Editing a minibinder against a fungal long-chain fatty acid-CoA ligase

The target is a long-chain fatty acid-CoA ligase from Hypocreales, possibly one domain of it.

Target sequence: MALTRDGWFKSGDLGEFDDNGHLRAIDRVKNLVKTQGGEYIALEKLESVYRGTQTIIDVMEHADSQHSRPIAVIMPNETVLVEKIKGLGVDEHSMHYDPKVRSLILKDLQGTGKRSGLAGMEIVSGVVITDEEWTPPSGLVTATHKLNRKIIREKFKKEIDECLKNSP

Starting binder: SEREELQRYIDALREILDNGEELPAEEFDRLVDIIQAMEEAGDDFEDELQELAELLLRAIEQRRRRRQQ

Here is the predicted structure of the unmutated complex.
């Protein structure tokens, strides 16, 4: 019946990876969001790609019908960032709020997306740096490390809204 | 049966895409709605859901290529 059934099923978790190491189709279409141009993007596909970025630990993608490109809400990789900001005049104790750090992480995310073959409309236009660890006690992720999107959006709403003002 | 109707829908979508035809915007939105509803309903149609998701990804890619030209 289904020609795509071979090798896709994996016990113990919902729709993880196929036999080729790629996300299954159903996992790539979770959390589809329609953008300004009427195009759909799959937030979980983007998160899987962007999570490979060296300057971050974790990411939640945000998109909506009022903007043509997504933005990323991220947990920064402070160890990597401290090394990359040497010589930039950035105080490491306030680096989460420094525009130079925001720009550095954004460029890193965009590079990851492009190298991974994401379409232009899937390349993030902005980044929100969070200054918290994303752990189950924080409420930002579940015990199985799935994102609590509603909680993240509510907690960082002001930062998300500000980022979106400067996005296309 | 419900499974038979779903398979006919899948086959029709596949034929449209195999012929290089673009899904109309209304049909595109309907496919998204169907997939989301099936995800909420549980695992009764896992194979069919995977096929629909693959067809949706094909439709997304086809639509992007047209808009980028």
């Amino acid at each position: 019946m289904a020609l795509t059934r071979d090798g896709w099923f994996k016990s113990g978790d919902l729709g993880e990876f196929d036999d080729n190491g790629h996300l299954r189709a159903i996992d790539r279409v979770k959390n589809l969001v329609k953008t300004q141009g009427g195009e759909y993007i799959a937030l979980e596909k983007l998160e899987s790609v962007y999570r490979g970025t060296q300057t971050i630990i974790d990411v939640m993608e945000h998109a909506d019908s009022q903007h043509s490109r997504p933005i990323a809400v991220i947990m920064p990789n402070e160890t990597v960032l401290v090394e990359k900001i040497k010589g930039l005049g950035v105080d490491e104790h306030s680096m989460h709020y420094d525009p130079k750090v925001r720009s550095l992480i954004l460029k890193d995310l965009q590079g990851t997306g492009k190298r991974s073959g994401l379409a232009g409309m899937e390349i993030v236009s902005g980044v929100v740096i969070t200054d918290e660890e994303w752990t189950p006690p924080s409420g930002l992720v579940t015990a199985t490390h799935k994102l609590n999107r509603k909680i993240i959006r509510e907690k960082f709403k002001k930062e998300i809204d500000e980022c979106l003002k400067n996005s296309p | 049966s419900e499974r038979e109707e779903l398979q006919r829908y899948i086959d029709a979508l596949r034929e449209i895409l195999d012929n290089g035809e673009e899904l109309p915007a209304e049909e595109f939105d309907r496919l998204v709605d169907i997939i989301q509803a099936m995800e909420e309903a549980g695992d009764d149609f896992e194979d069919e859901l995977q096929e629909l998701a693959e067809l949706l990804l094909r439709a997304i890619e086809q639509r992007r290529r047209r808009r980028q030209q």

All structures and binding outcomes described here are computed, not measured.

Trial 1. What does p.Val32His, in the binder's second helix, do to binding?
Prediction: The edit is harmless in silico, and the starting binder remains the template, the best design so far. Val32 rests against target Tyr40, while histidine also reaches target Leu32. The binder shifts and its Leu56 leaves target Val29, which may cancel the gain.

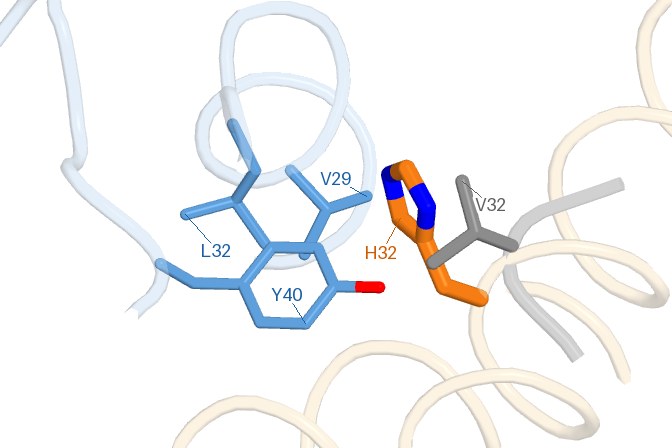
The p.Val32His site, with the old side chain in gray, the new one in orange, and target Val29, Leu32 and Tyr40 in blue. Throughout, dashed lines are the polar contacts of just the one model drawn; the text goes by what most predictions agree on, which may be fewer bonds.

Trial 2. How does p.Glu54Leu, in the third helix, compare with the template?
Prediction: Computed affinity is about the same, so the template stays. Although the pose moves, both side chains lie against target Ala25. That small residue probably offers a hydrophobic replacement little extra surface to bury.

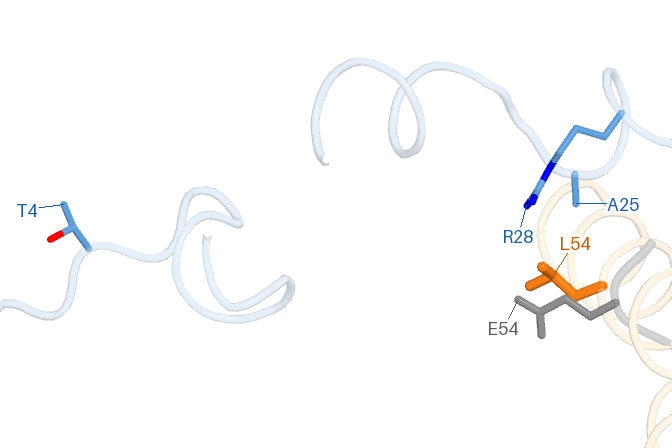
The p.Glu54Leu site with target Thr4, Ala25 and Arg28.

Trial 3. What follows from p.Ile60Phe, further along the third helix?
Prediction: The variant outperforms the template in silico and replaces it. Ile60 touches only target Leu32, whereas phenylalanine, in a shifted pose, meets Leu32, Tyr40 and Ala42. Covering this hydrophobic patch seems to outweigh binder Arg64 losing its hydrogen bond to the target Tyr40 backbone and its salt bridge to target Glu122.

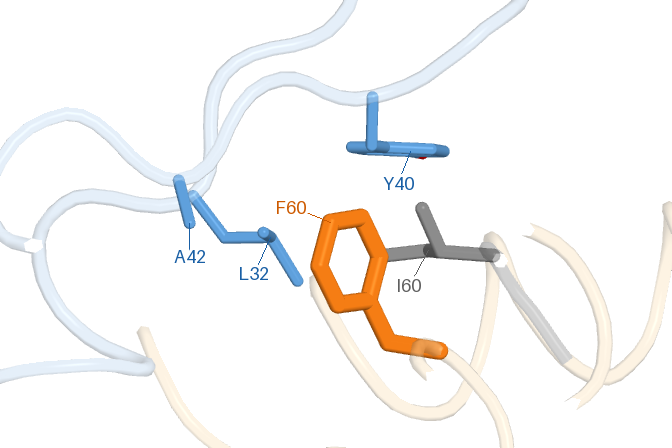
The p.Ile60Phe site with target Leu32, Tyr40 and Ala42.

Trial 4. How does p.Asp29Tyr, in the second helix, fare?
Prediction: It is expected to weaken binding and is dropped. Asp29 forms a salt bridge with target Lys34 and a hydrogen bond with target Tyr40. Disturbing these may be the cost, but the variant cannot be placed reliably, so its contacts are unknown.

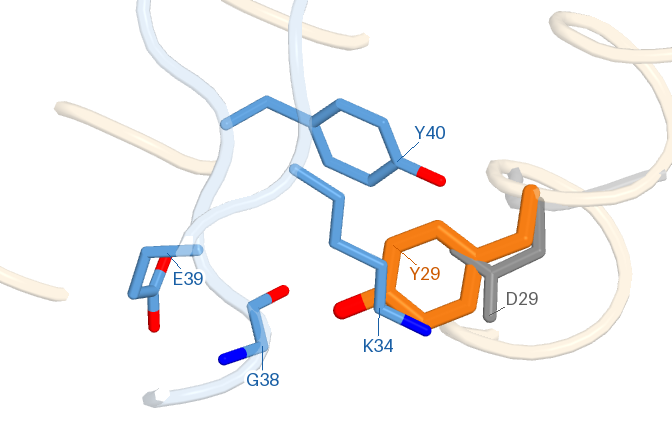
The p.Asp29Tyr variant overlaid on the template's pose, near target Lys34 and Tyr40.

Trial 5. What happens when p.Phe60Trp enlarges the ring in the third helix?
Prediction: Modelled affinity holds level, and Phe60 stays. Tryptophan keeps phenylalanine's partners, adds target Val29 and Ile41, and hydrogen-bonds to the target Tyr40 backbone. Binder Gln36 gains a hydrogen bond to the target Leu32 backbone, while binder Arg63 loses its salt bridge to target Glu39. Wider contact does not always make a better design.

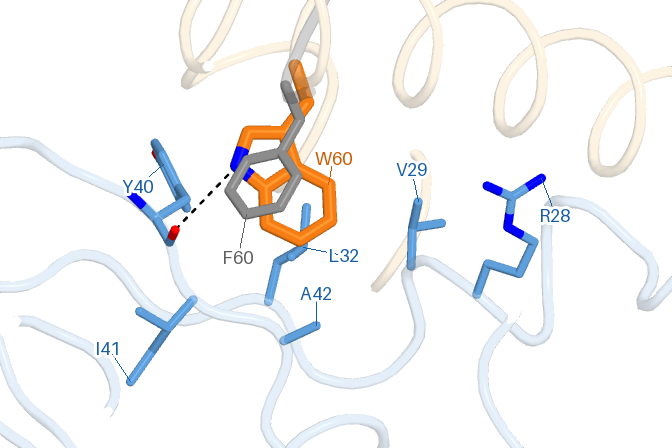
The p.Phe60Trp site with target Val29, Leu32, Tyr40, Ile41 and Ala42.

Trial 6. What is the effect of p.Asp29Pro in the second helix?
Prediction: Computed affinity decreases sharply, and the template is kept. No dependable pose emerges. Proline cannot reproduce aspartate's polar links to target Lys34 and Tyr40, and, lacking a backbone amide hydrogen, it may also disrupt the helix.

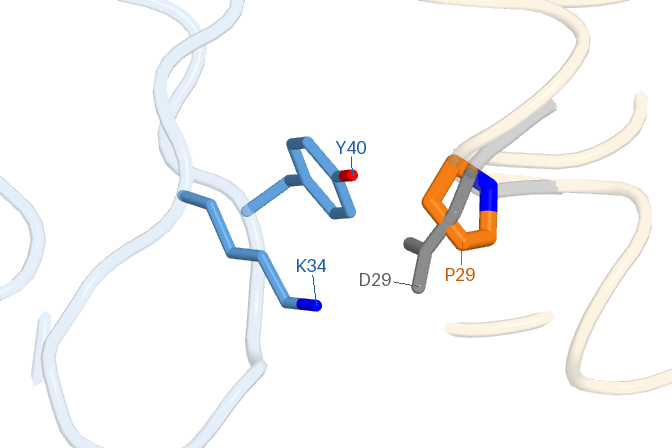
The p.Asp29Pro variant overlaid on the template's pose, near target Lys34 and Tyr40.

Trial 7. How do p.Asp47Thr, p.Leu56Asn and p.Glu61Ala act together in the third helix?
Prediction: The set is expected to be very harmful and is discarded. In the template, Asp47 has no lasting partner, Leu56 lies against target Val29 and Leu32, and Glu61 grazes target Arg28. Putting polar asparagine in a hydrophobic contact is a plausible cause, but the variant's placement is uncertain and no edit is tested separately.

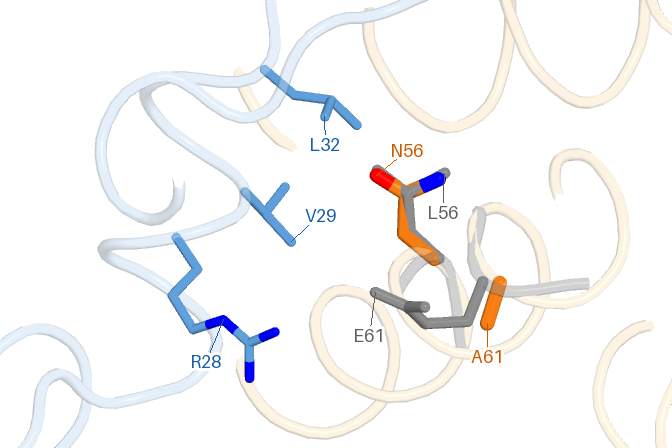
The p.Leu56Asn and p.Glu61Ala edits overlaid on the template's pose, with target Arg28, Val29 and Leu32.

Trial 8. Does the charge reversal p.Glu46Arg, in the third helix, alter binding?
Prediction: It is harmless in silico but is not adopted. Neither side chain engages the target consistently here, which probably explains the indifference to charge.

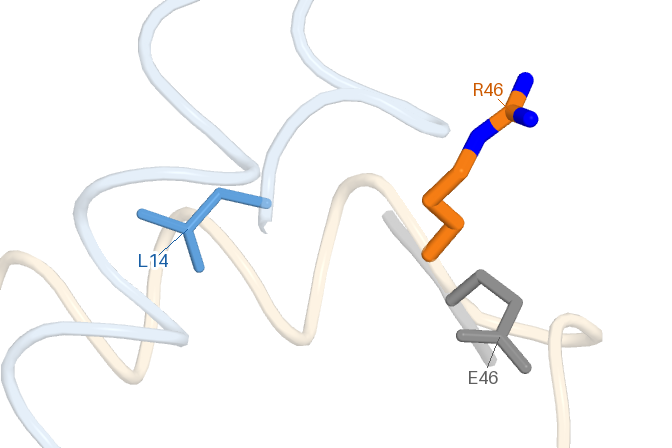
The p.Glu46Arg site with target Leu14.

Trial 9. What comes of combining p.Asp29Tyr and p.Glu39Pro in the second helix with p.Arg63His in the third?
Prediction: The variant roughly matches the template in silico, and the template stands. Tyr29 lies against target Lys34 and Tyr40 in place of aspartate's polar links. Pro39 only brushes target Lys30, where glutamate had rested, and His63 reduces a salt bridge with target Glu39 to a glancing touch. The binder shifts: its Val32 meets target Val29, its Gln36 contacts target Lys30 and the Val29 backbone, and its Leu56 leaves target Leu32. This rearrangement may be why Tyr29 is tolerated here but not alone.

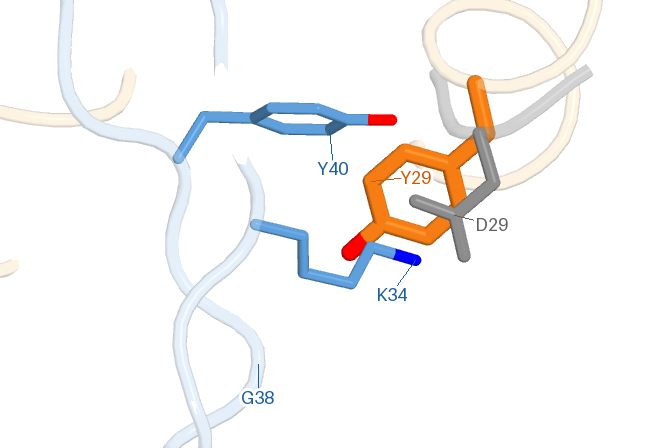
The p.Asp29Tyr site with target Lys34, Gly38 and Tyr40.

Trial 10. Does the charge reversal p.Arg64Glu, late in the third helix, alter binding?
Prediction: It is expected to strengthen binding, and Glu64 enters the template. Arg64 holds a positive charge near target Lys45, and glutamate turns that repulsion into a salt bridge. Binder Glu61 also pairs with target Arg28. These gains apparently outweigh placing Glu64 near the negative target Glu122.

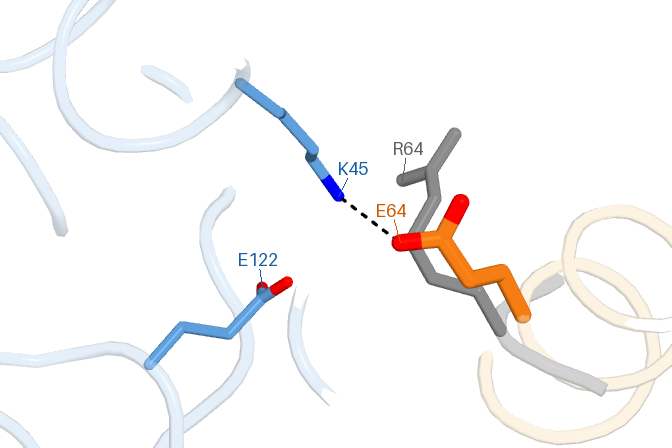
The p.Arg64Glu site with target Lys45 and Glu122, the old binder overlaid on the new pose.

Trial 11. What does lengthening a third-helix side chain with p.Asp47Glu do?
Prediction: Computed affinity is essentially unchanged, and the template keeps Asp47. Neither acid holds a contact with the target, so the extra reach appears to go unused.

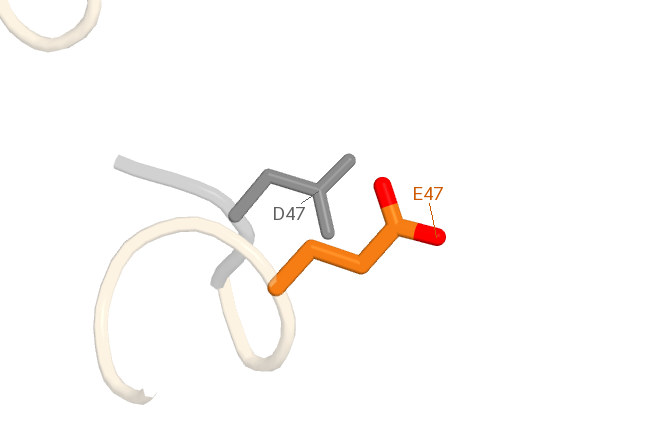
The p.Asp47Glu site, with no target residue near enough to draw.

Trial 12. How does p.Gln50Leu, in the third helix, perform?
Prediction: It performs about as well as the template in silico and is not retained. Leucine preserves glutamine's contact with target Ile26 and adds target His22, suggesting that extra nonpolar contact alone counts for little here.

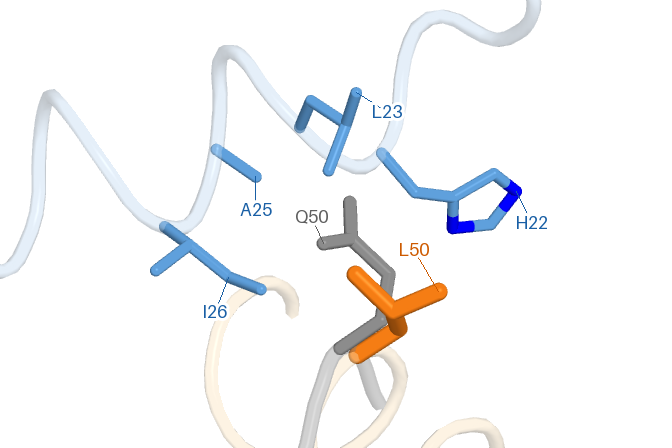
The p.Gln50Leu site with target His22, Leu23, Ala25 and Ile26.

Trial 13. What about p.Gln50Glu at the same position?
Prediction: Modelled affinity increases, and this variant becomes the template. Where glutamine leans on target Ile26, glutamate lies along target Arg24 and Ala25 and hydrogen-bonds to the backbone of Ala25 and Ile26. These begin a target helix, where exposed amide groups typically suit a carboxylate, a likely source of the gain. Binder Glu39 also gains a salt bridge to target Lys30.

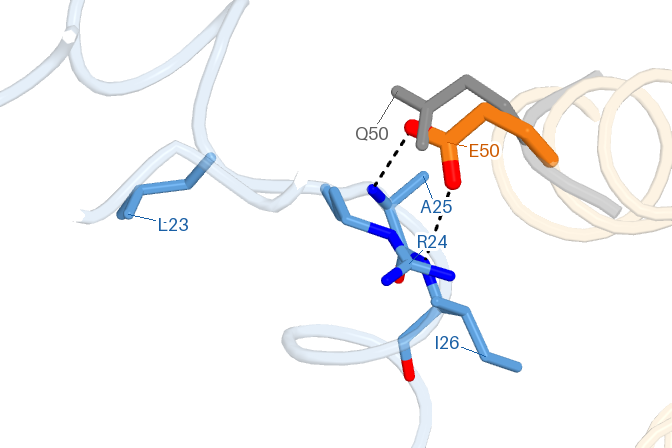
The p.Gln50Glu site with target Arg24, Ala25 and Ile26.

Trial 14. How does binding respond when p.Glu50Asp shortens that side chain?
Prediction: The variant underperforms in silico, so Glu50 stays. Aspartate forms a salt bridge with target Arg24 but gives up the backbone hydrogen bonds to target Ala25 and Ile26. Since the charge is the same, reach seems to be what matters.

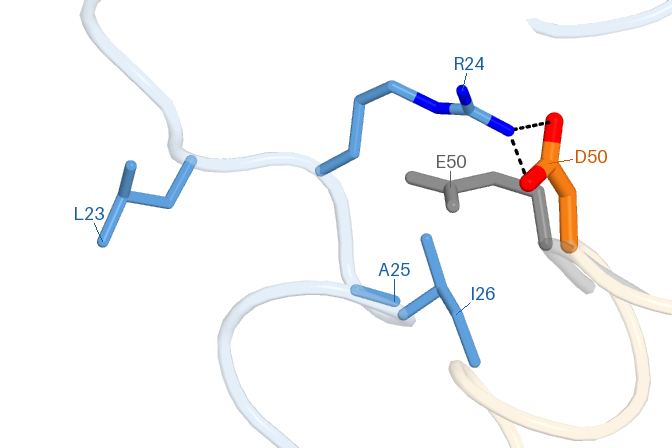
The p.Glu50Asp site with target Arg24, Ala25 and Ile26.

Trial 15. What results from p.Val32His and p.Glu39Asp in the second helix, plus p.Asp47Glu in the third?
Prediction: The combination is expected to be helpful, and all three edits join the template. His32 keeps valine's contact with target Tyr40 and adds a hydrogen bond to the target Leu32 backbone. Asp39, like glutamate, touches target Ile26 and pairs with target Lys30, while position 47 remains unengaged. Binder Phe60 loses contact with target Ile41, and binder Arg63 its salt bridge to target Glu39. The new hydrogen bond may help, but His32 and Glu47 are each neutral alone on earlier templates and Asp39 is untested alone, so credit cannot be assigned.

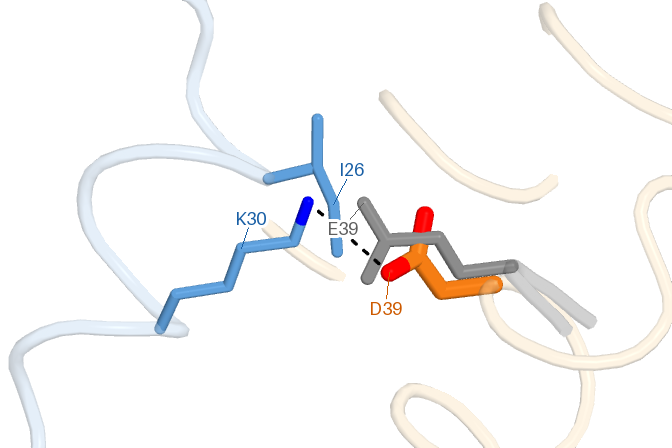
The p.Glu39Asp site with target Ile26 and Lys30.

Trial 16. How do p.Ile10Arg, p.Gln36Val and p.Leu57Phe, in the first, second and third helices respectively, fare together?
Prediction: They outperform the template in silico and are all carried forward. Position 10 has no stable target partner before or after. Val36 rests on target Lys30, whereas Gln36 has no persistent contact in the outgoing template. Phe57 keeps leucine's contacts with target Arg28 and Val29 and trades Ala25 for Leu32. Binder Phe28 also gains target Leu32, and His32 touches target Val29 and hydrogen-bonds to its backbone, while binder Glu54 and Leu56 part from target Ala25 and Leu32, respectively. Closer packing along this stretch may explain the gain, though no single edit is isolated.

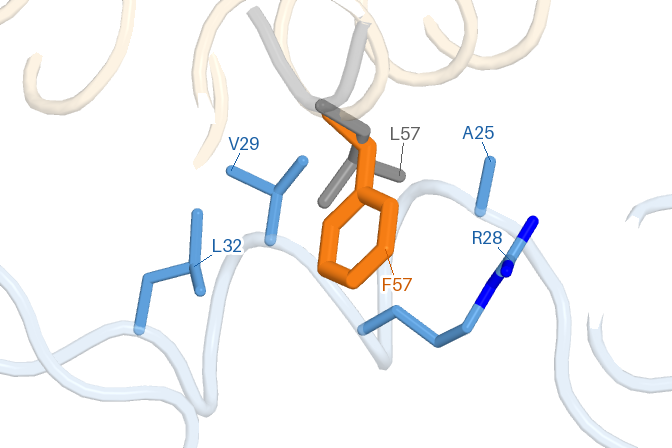
The p.Leu57Phe site with target Ala25, Arg28, Val29 and Leu32.

Trial 17. What does p.Arg63Lys, in the third helix, change?
Prediction: Expected affinity stays about level, and Arg63 remains. Neither basic side chain holds on to the target in this setting. Binder Asp39 is no longer close to the like-charged target Asp27, with no evident benefit.

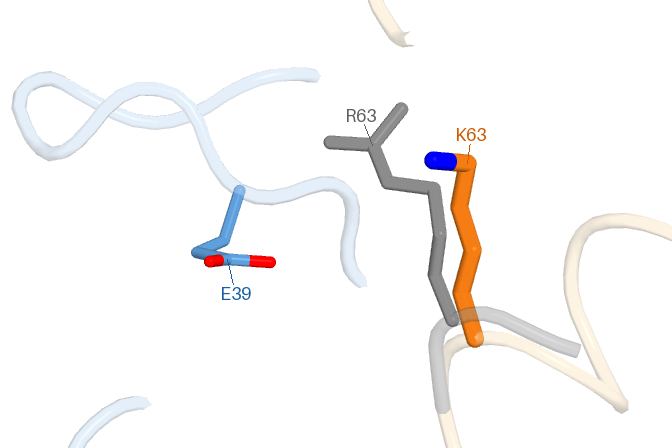
The p.Arg63Lys site with target Glu39.

Trial 18. How does p.Asp29Gln, in the second helix, affect binding?
Prediction: It is expected to be harmless, and the template keeps Asp29. Glutamine gives up the salt bridge but hydrogen-bonds to both target Lys34 and Tyr40, and binder Arg67 gains a salt bridge to target Glu39. The charge at position 29 thus seems dispensable when other contacts compensate.

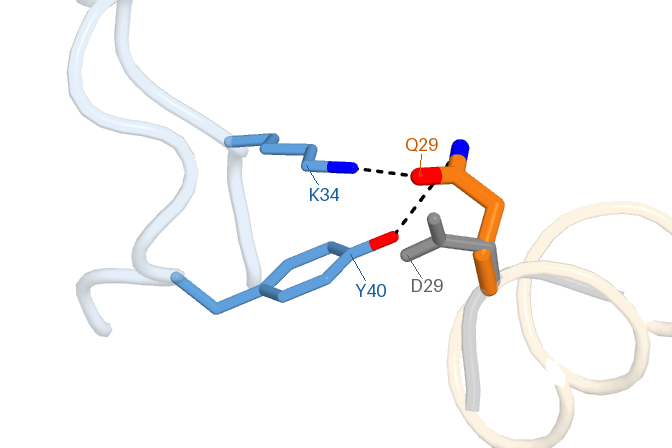
The p.Asp29Gln site with target Lys34 and Tyr40.

Trial 19. What is the effect of p.Glu40Asp in the second helix?
Prediction: The variant is about equal to the template in silico and does not replace it. Glu40 only skims target Lys30, whereas aspartate forms a salt bridge with it. Binder Arg67 meanwhile loses contact with target Met121, possibly offsetting that gain.

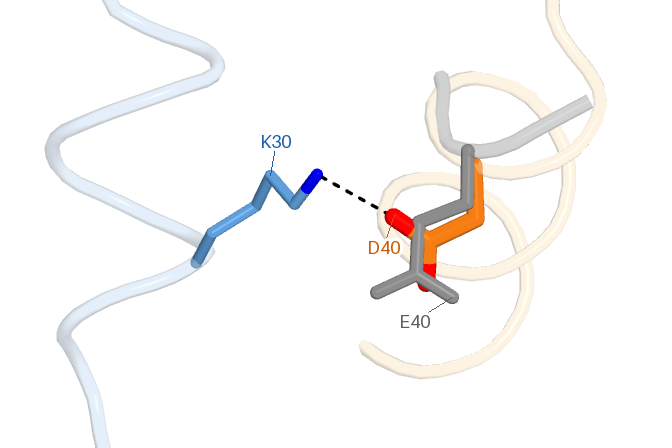
The p.Glu40Asp site with target Lys30.

The best design is the template from trial 16, which far outperforms the starting binder in silico and has a confidently modelled interface. It carries p.Ile10Arg, p.Val32His, p.Gln36Val, p.Glu39Asp, p.Asp47Glu, p.Gln50Glu, p.Leu57Phe, p.Ile60Phe and p.Arg64Glu.

Final binder: SEREELQRYRDALREILDNGEELPAEEFDRLHDIIVAMDEAGDDFEEELEELAELLFRAFEQRERRRQQ

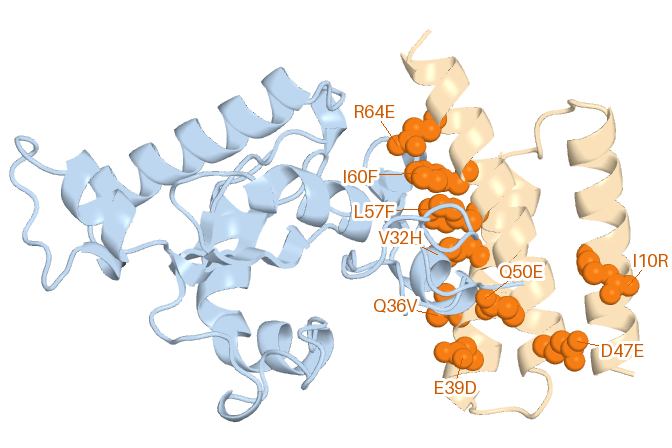
The final complex, with the target in pale blue, the binder in pale orange, and side chains that differ from the start as orange spheres.

What does this target want from a binder? The predictions favor a hydrophobic face over target Ile26, Val29, Leu32, Tyr40 and Ala42. Binder position 60 does best with an aromatic ring, phenylalanine and tryptophan serving about equally. Binder Phe28, Ile35, Leu49, Ala53, Leu56 and Phe57 complete that face, with Val36 against target Lys30 and His32 hydrogen-bonding to the target backbone. The gains involving His32, Val36 and Phe57 come only from combined edits.

Around this face, the predictions favor well-placed acids: Glu50 to reach the backbone of target Ala25 and Ile26, and Glu64 to pair with target Lys45. Binder Asp39 pairs with target Arg24 and Lys30, though its own contribution is uncertain. Binder position 29 suits aspartate or glutamine, which make polar links to target Lys34 and Tyr40. The predictions disfavor proline there, tyrosine there as a lone edit, the shorter aspartate at 50 and, less certainly, a polar replacement for Leu56.